# Designing a minibinder against a phage head-tail adapter protein

This site on the phage head-tail adapter protein poses a mixed chemical problem. Aromatic and aliphatic side chains lie beside lysines, arginines and aspartates, so a binder has to cover oily surface without stranding charged groups away from water.

Target sequence: MIQDFFCNTIKLLKREELVSYQDGIPKKTYKETTKEVPCRVGKLNLKDFKDLQFLSKIADVDILTRKLFTSAECPLEVKDQLIWEGKTYKVIYVYEAQAKAGVHHKRSFIQLVE

Starting minibinder, 69 residues: GAERVLRMAARGLAPPAVLRDRVRDMAFEVFEALAESTDPRLQARYLSQIERLRVAYQRLRGEVARLNQ

Modelled complex:
Amino acid sequence: MIQDFFCNTIKLLKREELVSYQDGIPKKTYKETTKEVPCRVGKLNLKDFKDLQFLSKIADVDILTRKLFTSAECPLEVKDQLIWEGKTYKVIYVYEAQAKAGVHHKRSFIQLVE
Amino acid sequence: GAERVLRMAARGLAPPAVLRDRVRDMAFEVFEALAESTDPRLQARYLSQIERLRVAYQRLRGEVARLNQ
């Protein structure tokens, strides 16, 4: 559906909690993984800049901020990091677009990390 | 919409790759509208538009692939 139009790829960086047992005692550890995710990356228009400032209260939305479309199943969350075109971005907003059958896709804003 | 872009391709008025990319851009404009809508009837119209754009997109991709052989 939406994935039929994807023309870009990102590397989504995820931190996963792992639980193992040592002498019957549960231990929590964390593993950082990368996932290659098909997507569409676009530039922000004027409305996008205004919406992002209003919704996130980020006063300094720079021109290098990008709009990101992914499938509904993409485990993308606010504060996640990702790599696109060799540069690291931070997810600053995720909106789950709703349709009759539930979440249709995710539209996110990503900001270049300095 | 999609029908006009397909007619342009059939008449050789623009390269198929350019028209393919235009259809993709049109589709993401509709995905934006879908994301901002809460009216189910309007959403159904957007999903119908997306399906027509998807068919056109796949045809243009096929034409680009054929020309690159």

Every complex described here was modelled, and every binding outcome was predicted from those models rather than measured.

The starting binder faced the target with its second and third helices. Each mutant was made from the best design so far and compared with it, and mutations were carried forward only if the mutant improved on it.

## The helix 2 face and its neighbors

The D25N mutant was predicted to bind about as well as the starting design. Binder Asp25, on helix 2, had formed a salt bridge with target Arg40, and the similarly shaped but neutral asparagine made a hydrogen bond to it instead. A polar partner apparently sufficed here, but with nothing gained, Asp25 stayed.

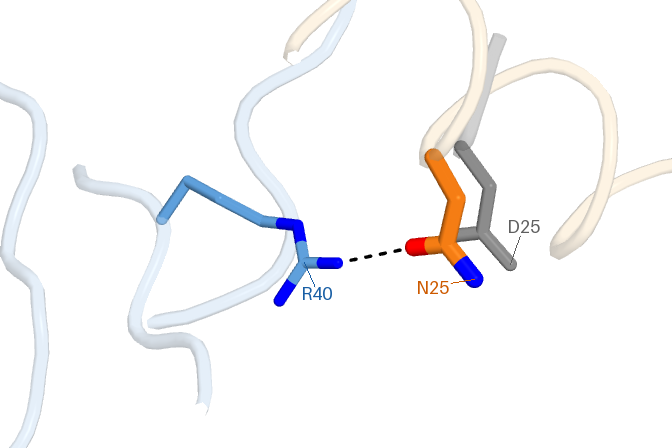
D25N beside target Arg40, with the old side chain in gray, the new one in orange and the target residue in blue. Throughout, dashed lines are the polar contacts of just the one model drawn; the text counts only contacts that most of the models share.

For D25E, A35N and Q43S together, the computed verdict was unfavorable. Binder Glu25 kept the bridge to target Arg40, and Asn35 added contacts with target Ala97, His105 and Arg107. On helix 3, Ser43 lost the hydrogen bond that glutamine had made to the backbone of target Gln98. That loss may have outweighed the additions, although the mutations could not be judged separately.

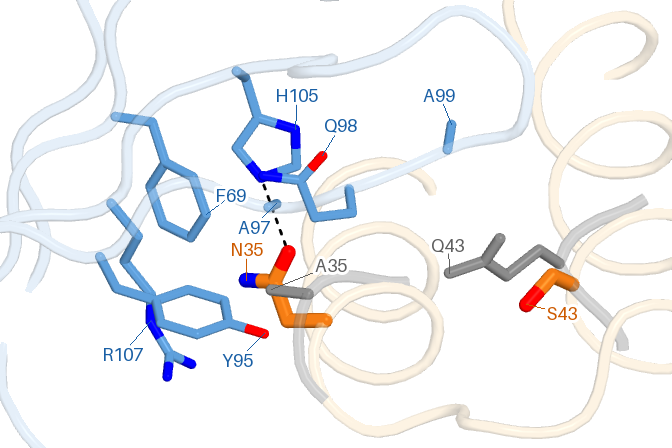
A35N and Q43S near target Tyr95, Ala97, Gln98, His105 and Arg107.

As a result of A27F, L47G and L53I, predicted affinity decreased. Binder Phe27 reached target Ile2 as well as Phe5, Gly47 gave up a glancing contact with target His104, and Ile53 still only grazed target Phe5. Binder Phe31 and Leu34 both lost packing, which suggests that the changes unsettled their neighbors.

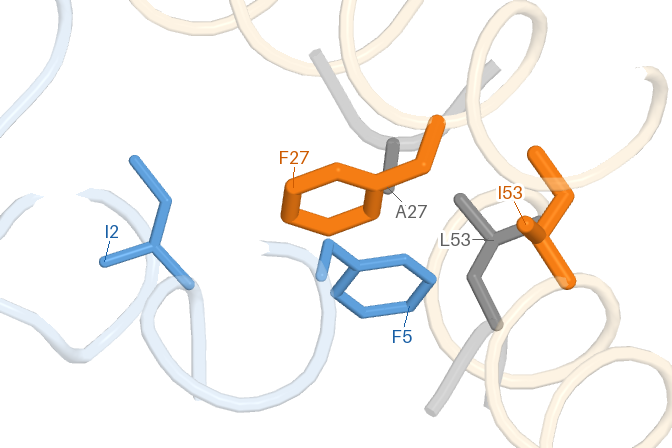
A27F and L53I with target Ile2 and Phe5.

The A35R mutant was expected to bind more avidly than the starting design, and it became the best design so far. On helix 2, Ala35 had rested against target Tyr95 and made a backbone hydrogen bond to it. Arginine lost that bond but lay against both Tyr95 and target Arg107, despite the like charge. Binder Glu32 gained packing with Arg107, Leu34 moved from target His104 to Val103, and binder Phe31 left target His104 and His105. Arginine's long chain and flat tip probably covered enough surface to outweigh the repulsion.

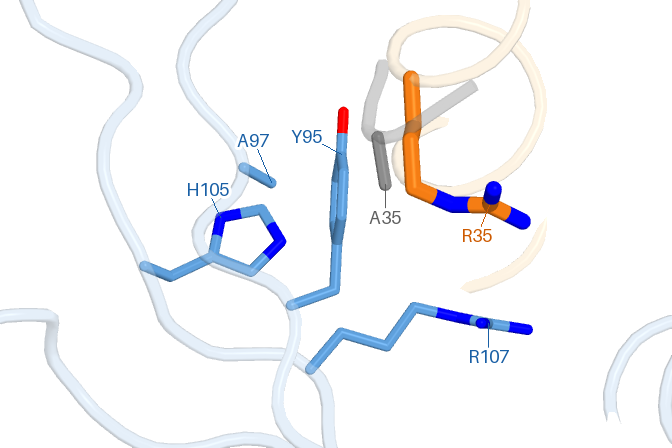
A35R among target Tyr95, Ala97, His105 and Arg107.

Looking at E36D, now with Arg35 in place, the modelled verdict was unfavorable. The shorter acid on helix 2 kept the salt bridge to target Lys47 and no longer sat close to target Asp51, so the contacts did not explain the loss. Glutamate's extra reach may have allowed better geometry.

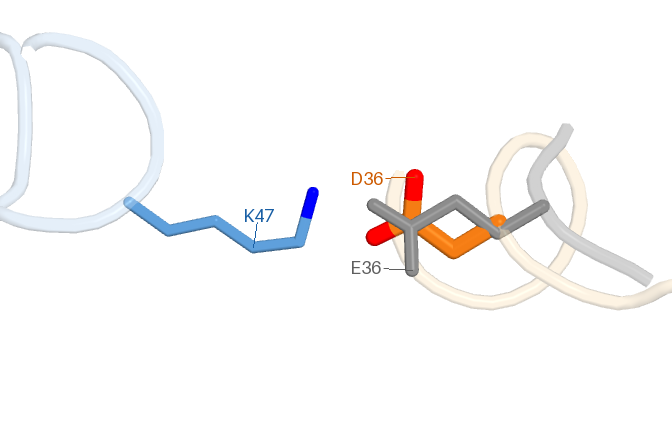
E36D beside target Lys47.

With L34I, Q43I and S48R, predicted affinity held about level, and the mutations were not kept. Binder position 34 traded packing against target Val103 for a light touch on Lys100. Ile43 also brushed that lysine, where glutamine by now had no steady partner, and binder position 48 made no lasting contact as either residue.

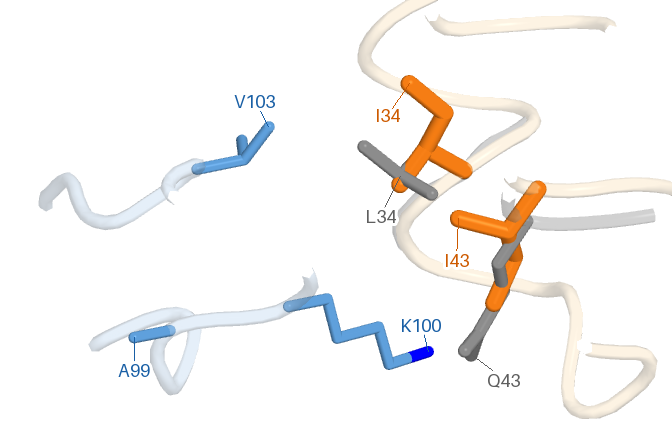
L34I and Q43I near target Ala99, Lys100 and Val103.

The mutant combining F31W, E32A and E36Q was predicted to bind far less avidly than the best design so far. Binder Glu32 had bridged to target Lys67 and Arg107, and alanine reached neither. Gln36 reduced the bridge with target Lys47 to a faint contact, while Trp31 left target Phe5 and picked up Met1 and Val103. Removing acids opposite a basic patch was a likely cause, though the bulkier ring may have contributed.

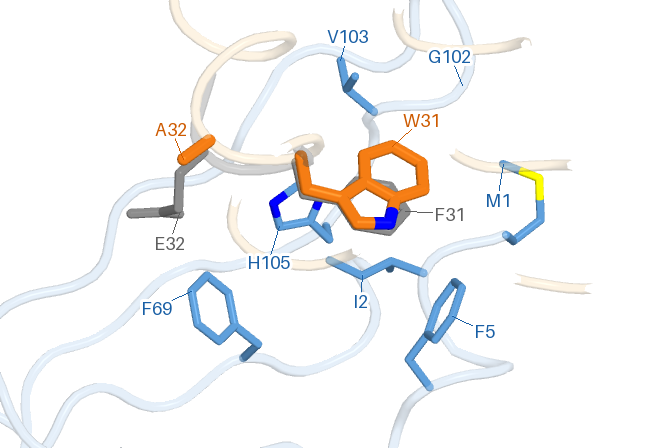
F31W and E32A with target Met1, Ile2, Phe5, Phe69 and Val103.

## Helix 3 and the rim of the site

For E36L, P40I and Y57I, the predicted verdict was strongly unfavorable. Binder Leu36 lay against target Lys47 but could not pair with its charge. On helix 3, Tyr57 had covered target Asp4 and Phe5, whereas isoleucine reached only Phe5. Binder position 40 had no steady contact either way. The lost bridge and the lost ring were both plausible causes.

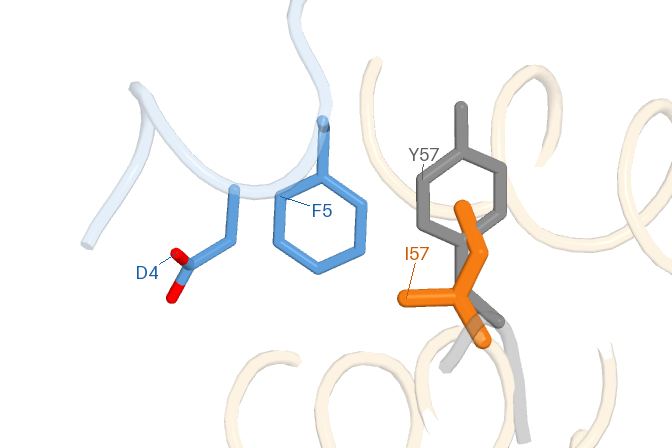
Y57I beside target Asp4 and Phe5.

As a result of L47G alone, computed affinity fell. Binder Leu47 had only grazed target Lys100 and Val103, and glycine lost even that. Such light contact may understate the leucine's role, since it could also have supported helix 3 and the binder's own packing.

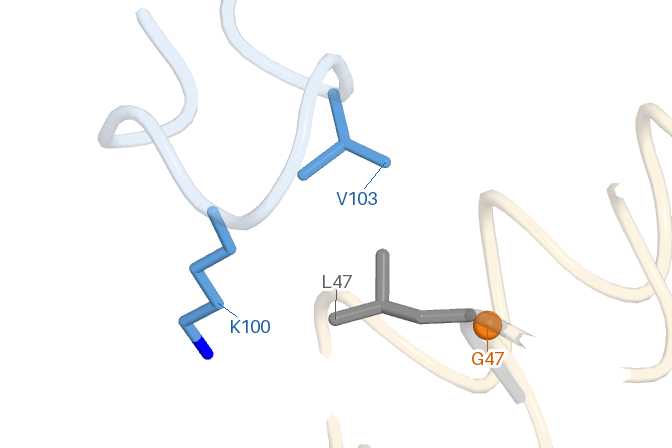
L47G near target Lys100 and Val103.

The M26R, L34I and Q43I mutant was expected to bind more avidly than the best design so far, and all three mutations were carried forward alongside A35R. Binder positions 26 and 43 had no steady target contact before or after, and position 34 left target Val103 to brush Ala99. Elsewhere, binder Ile50 gained packing against target Met1.

The contacts at the mutated positions did not explain the gain. The same isoleucines had been neutral when combined with S48R, so Arg26 may have helped indirectly, or Arg48 may have masked a benefit.

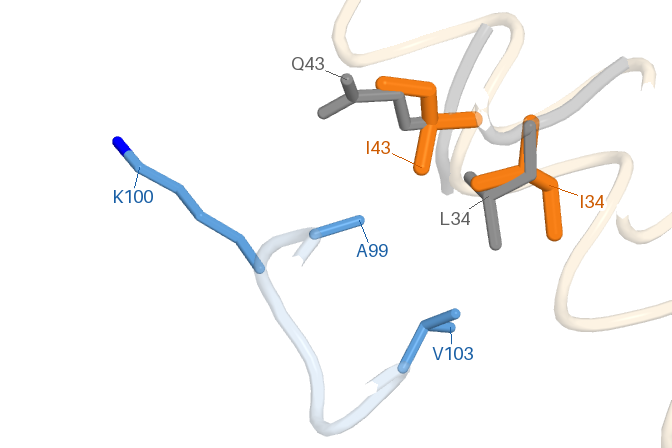
L34I and Q43I with target Ala99, Lys100 and Val103.

Looking at R35Q, L47W and R54L, the computed verdict was heavily unfavorable. Binder Gln35 left target Tyr95 and Arg107 for Ala97 and a backbone hydrogen bond with Lys100. On helix 3, Trp47 made fuller contact with target Val103, and Leu54 kept arginine's packing against target Asp4 and Phe5, but binder Leu53 and Tyr57 each lost contact in that patch. Losing Arg35 probably mattered, though it was not isolated here.

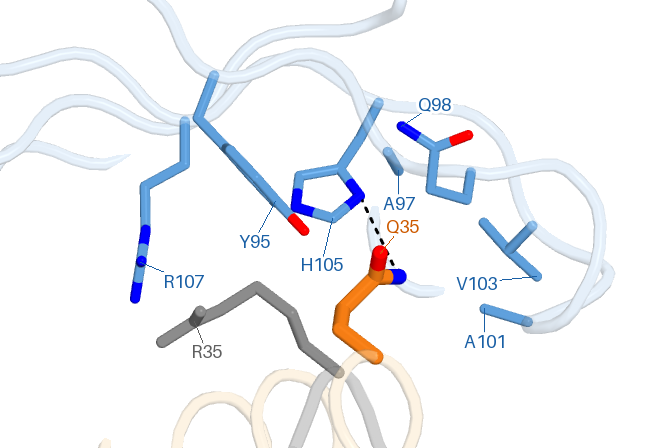
R35Q among target Tyr95, Ala97, Val103 and Arg107.

## The aromatic patch and the charges around it

With F28Y, E32S and R35T, predicted affinity dropped sharply, and the binder could not be placed reliably on the target. Binder Phe28 had nestled among target Ile2, Phe5, Phe6, Arg40 and Phe69, while Glu32 and Arg35 had both engaged target Arg107. A hydroxyl in a mostly oily site could be costly, as could shortening the other side chains, but there were no trustworthy new contacts to check.

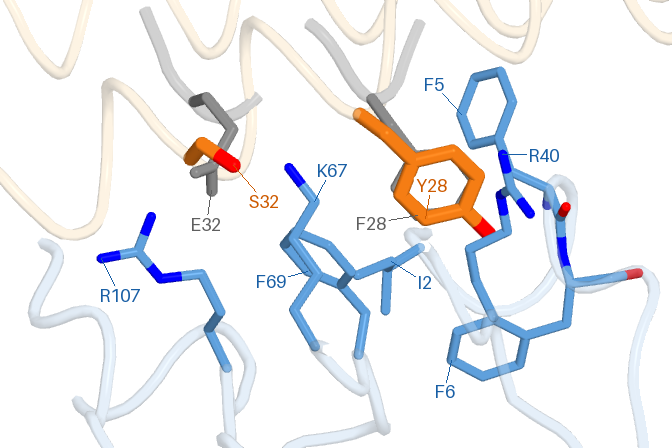
F28Y and E32S with target Phe5, Phe6, Lys67, Phe69 and Arg107.

The E51D, L53K and Y57F mutant was predicted to bind far less avidly, and its bound arrangement was also uncertain. On helix 3, Glu51 had grazed target Met1, Leu53 had rested against target Phe5, and Tyr57 had covered target Asp4 and Phe5. Putting a charged lysine beside that phenylalanine was the most drastic chemical change, but the others could not be cleared.

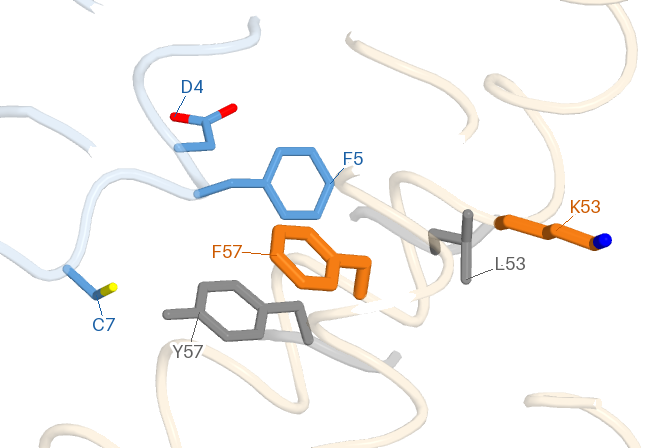
Y57F and L53K laid onto the earlier design's pose, near target Asp4, Phe5 and Cys7.

For L47A, the modelled verdict was unfavorable. Binder Leu47 had skimmed target Lys100, Ala101 and Val103, and alanine reached only Ala101. Binder Arg35 and Ser37 gained backbone hydrogen bonds to Lys100, but Ile50 lost target Met1. Alanine suits helices well, so the losses with both glycine and alanine pointed more toward missing bulk than toward flexibility alone.

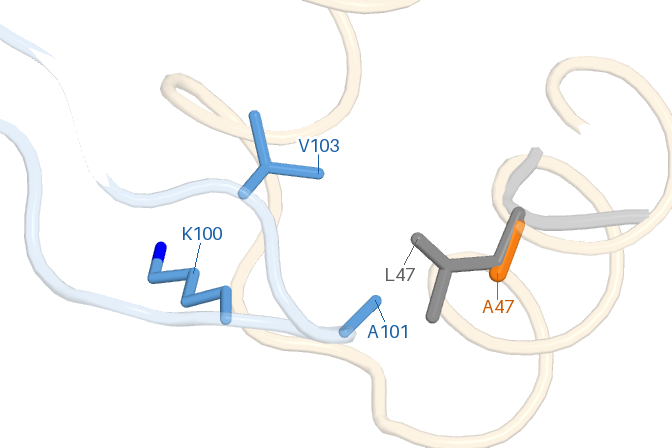
L47A near target Lys100, Ala101 and Val103.

As a result of D25S, F31H and L53W, computed affinity fell steeply, and no dependable complex emerged. Binder Phe31 had sat against target Met1, Ile2, Phe5 and Val103, a greasy setting that probably suited the more polar histidine poorly. The mutant also removed the acid facing target Arg40 and enlarged a side chain next to Phe5, so the cause remained open.

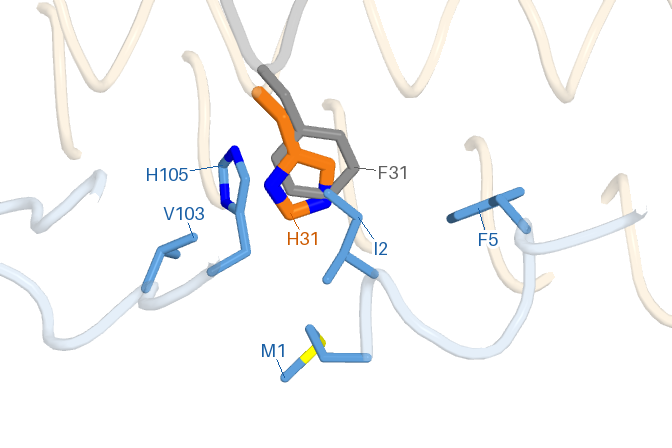
F31H among target Met1, Ile2, Phe5 and Val103.

The E32K mutant was expected to bind far less avidly than the best design so far, and its position on the target was unresolved. Binder Glu32 had paired with target Lys67 and Arg107 and leaned against Phe69. Reversing its charge presumably turned attraction into repulsion, which the nearby target Asp48 did not make up for.

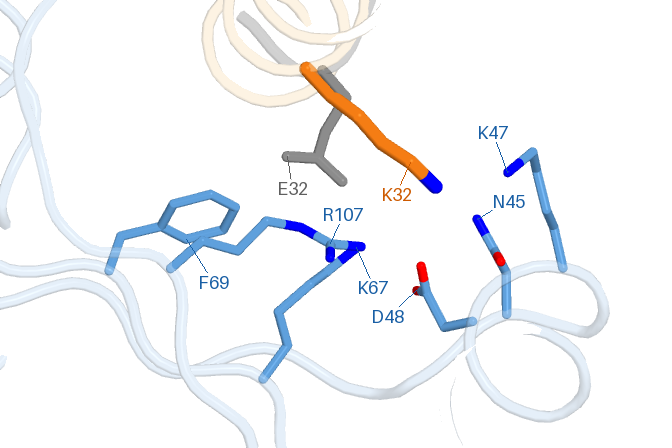
E32K laid onto the earlier design's pose, near target Asp48, Lys67, Phe69 and Arg107.

Looking at F28M, the predicted verdict was strongly unfavorable. Methionine kept contact with target Ile2, Arg40 and Phe69 but lost Phe5 and Phe6. Binder Glu32 also lost its bridge to target Lys67, and Ile50 parted from target Met1. Being hydrophobic was evidently not enough here. The broad, rigid ring probably filled the aromatic patch and held neighboring contacts in register.

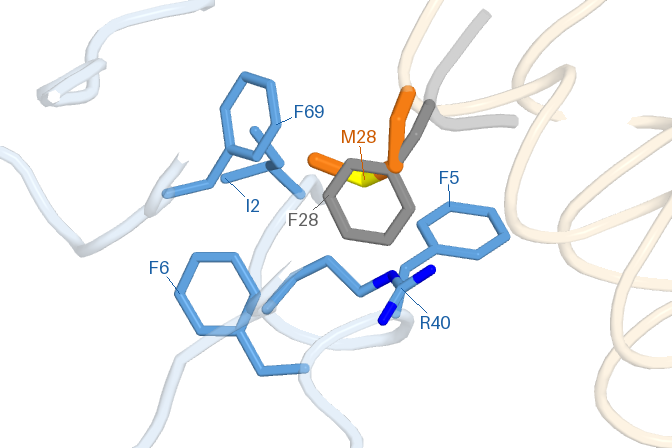
F28M among target Ile2, Phe5, Phe6, Arg40 and Phe69.

With E32R, modelled affinity decreased greatly, and no reliable binding geometry was found. Like lysine, arginine put a positive charge where glutamate had bridged target Lys67 and Arg107. Arginine had helped at binder position 35, also beside Arg107, but there it had displaced no salt bridge, which may explain the difference.

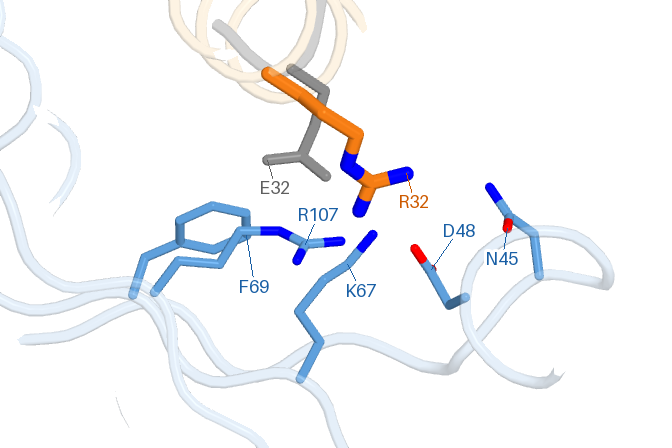
E32R laid onto the earlier design's pose, beside target Asp48, Lys67, Phe69 and Arg107.

The I34Y, E36G and E51R mutant was predicted to bind far more weakly than the best design so far. Binder Tyr34 only brushed target Ala99, as isoleucine had, and Arg51 lost a faint contact with target Met1. Gly36 gave up the bridge to target Lys47, while binder Glu32 lost its bridge to target Lys67 and Arg35 its packing against target Arg107. A bridge gained between binder Arg54 and target Asp4 did not compensate. Glycine may also have loosened helix 2, although its effect was not isolated.

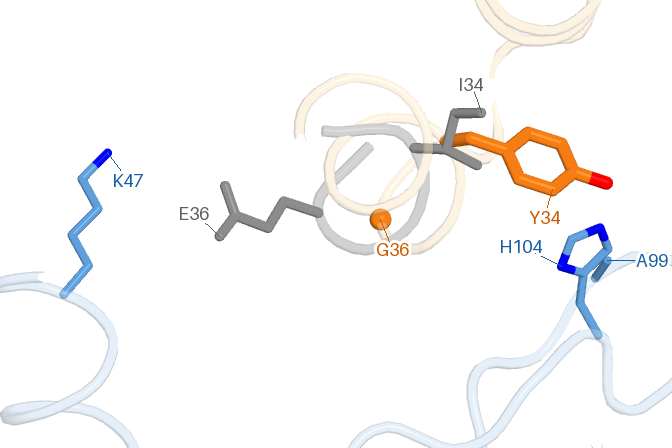
I34Y and E36G near target Lys47, Ala99 and His104.

## The interface as a whole

The best design overall carried M26R, L34I, A35R and Q43I. It was predicted to bind far better than the starting design, and its interface was modelled with confidence.

Final sequence: GAERVLRMAARGLAPPAVLRDRVRDRAFEVFEAIRESTDPRLIARYLSQIERLRVAYQRLRGEVARLNQ

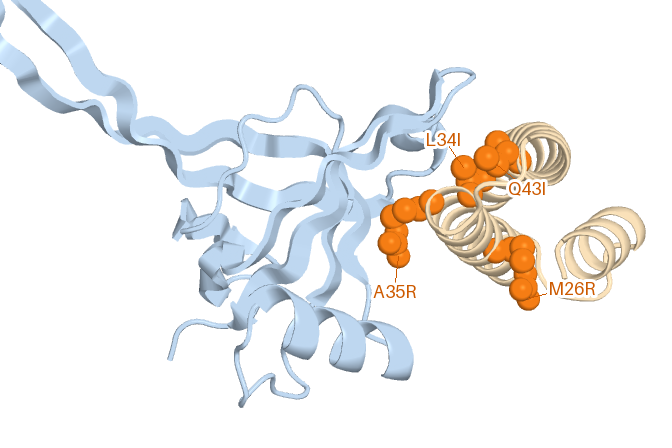
The final complex, with the target in pale blue, the binder in pale orange and the side chains that differ from the start as orange spheres.

The predictions favored a binder that met the target's oily patch with rings and its basic patch with acids. On helix 2, that meant phenylalanine at position 28 against target Phe5, Phe6 and Phe69, glutamate at 32 for target Lys67 and Arg107, and glutamate rather than aspartate at 36 for target Lys47. They also favored arginine at binder position 35, lying across target Tyr95 and Arg107, and leucine over smaller residues at 47. Binder position 25 accepted either an acid or an amide.

Binder Phe31, Leu53, Arg54 and Tyr57 completed the cover over the target's N-terminal residues, although the case for keeping them came only from combined mutations. The predictions weighed against a positive charge at binder position 32, a flexible chain in place of the ring at 28, and shorter side chains at 36 or 47. More tentatively, they also disfavored swapping the hydrophobic residues around target Phe5 for polar ones.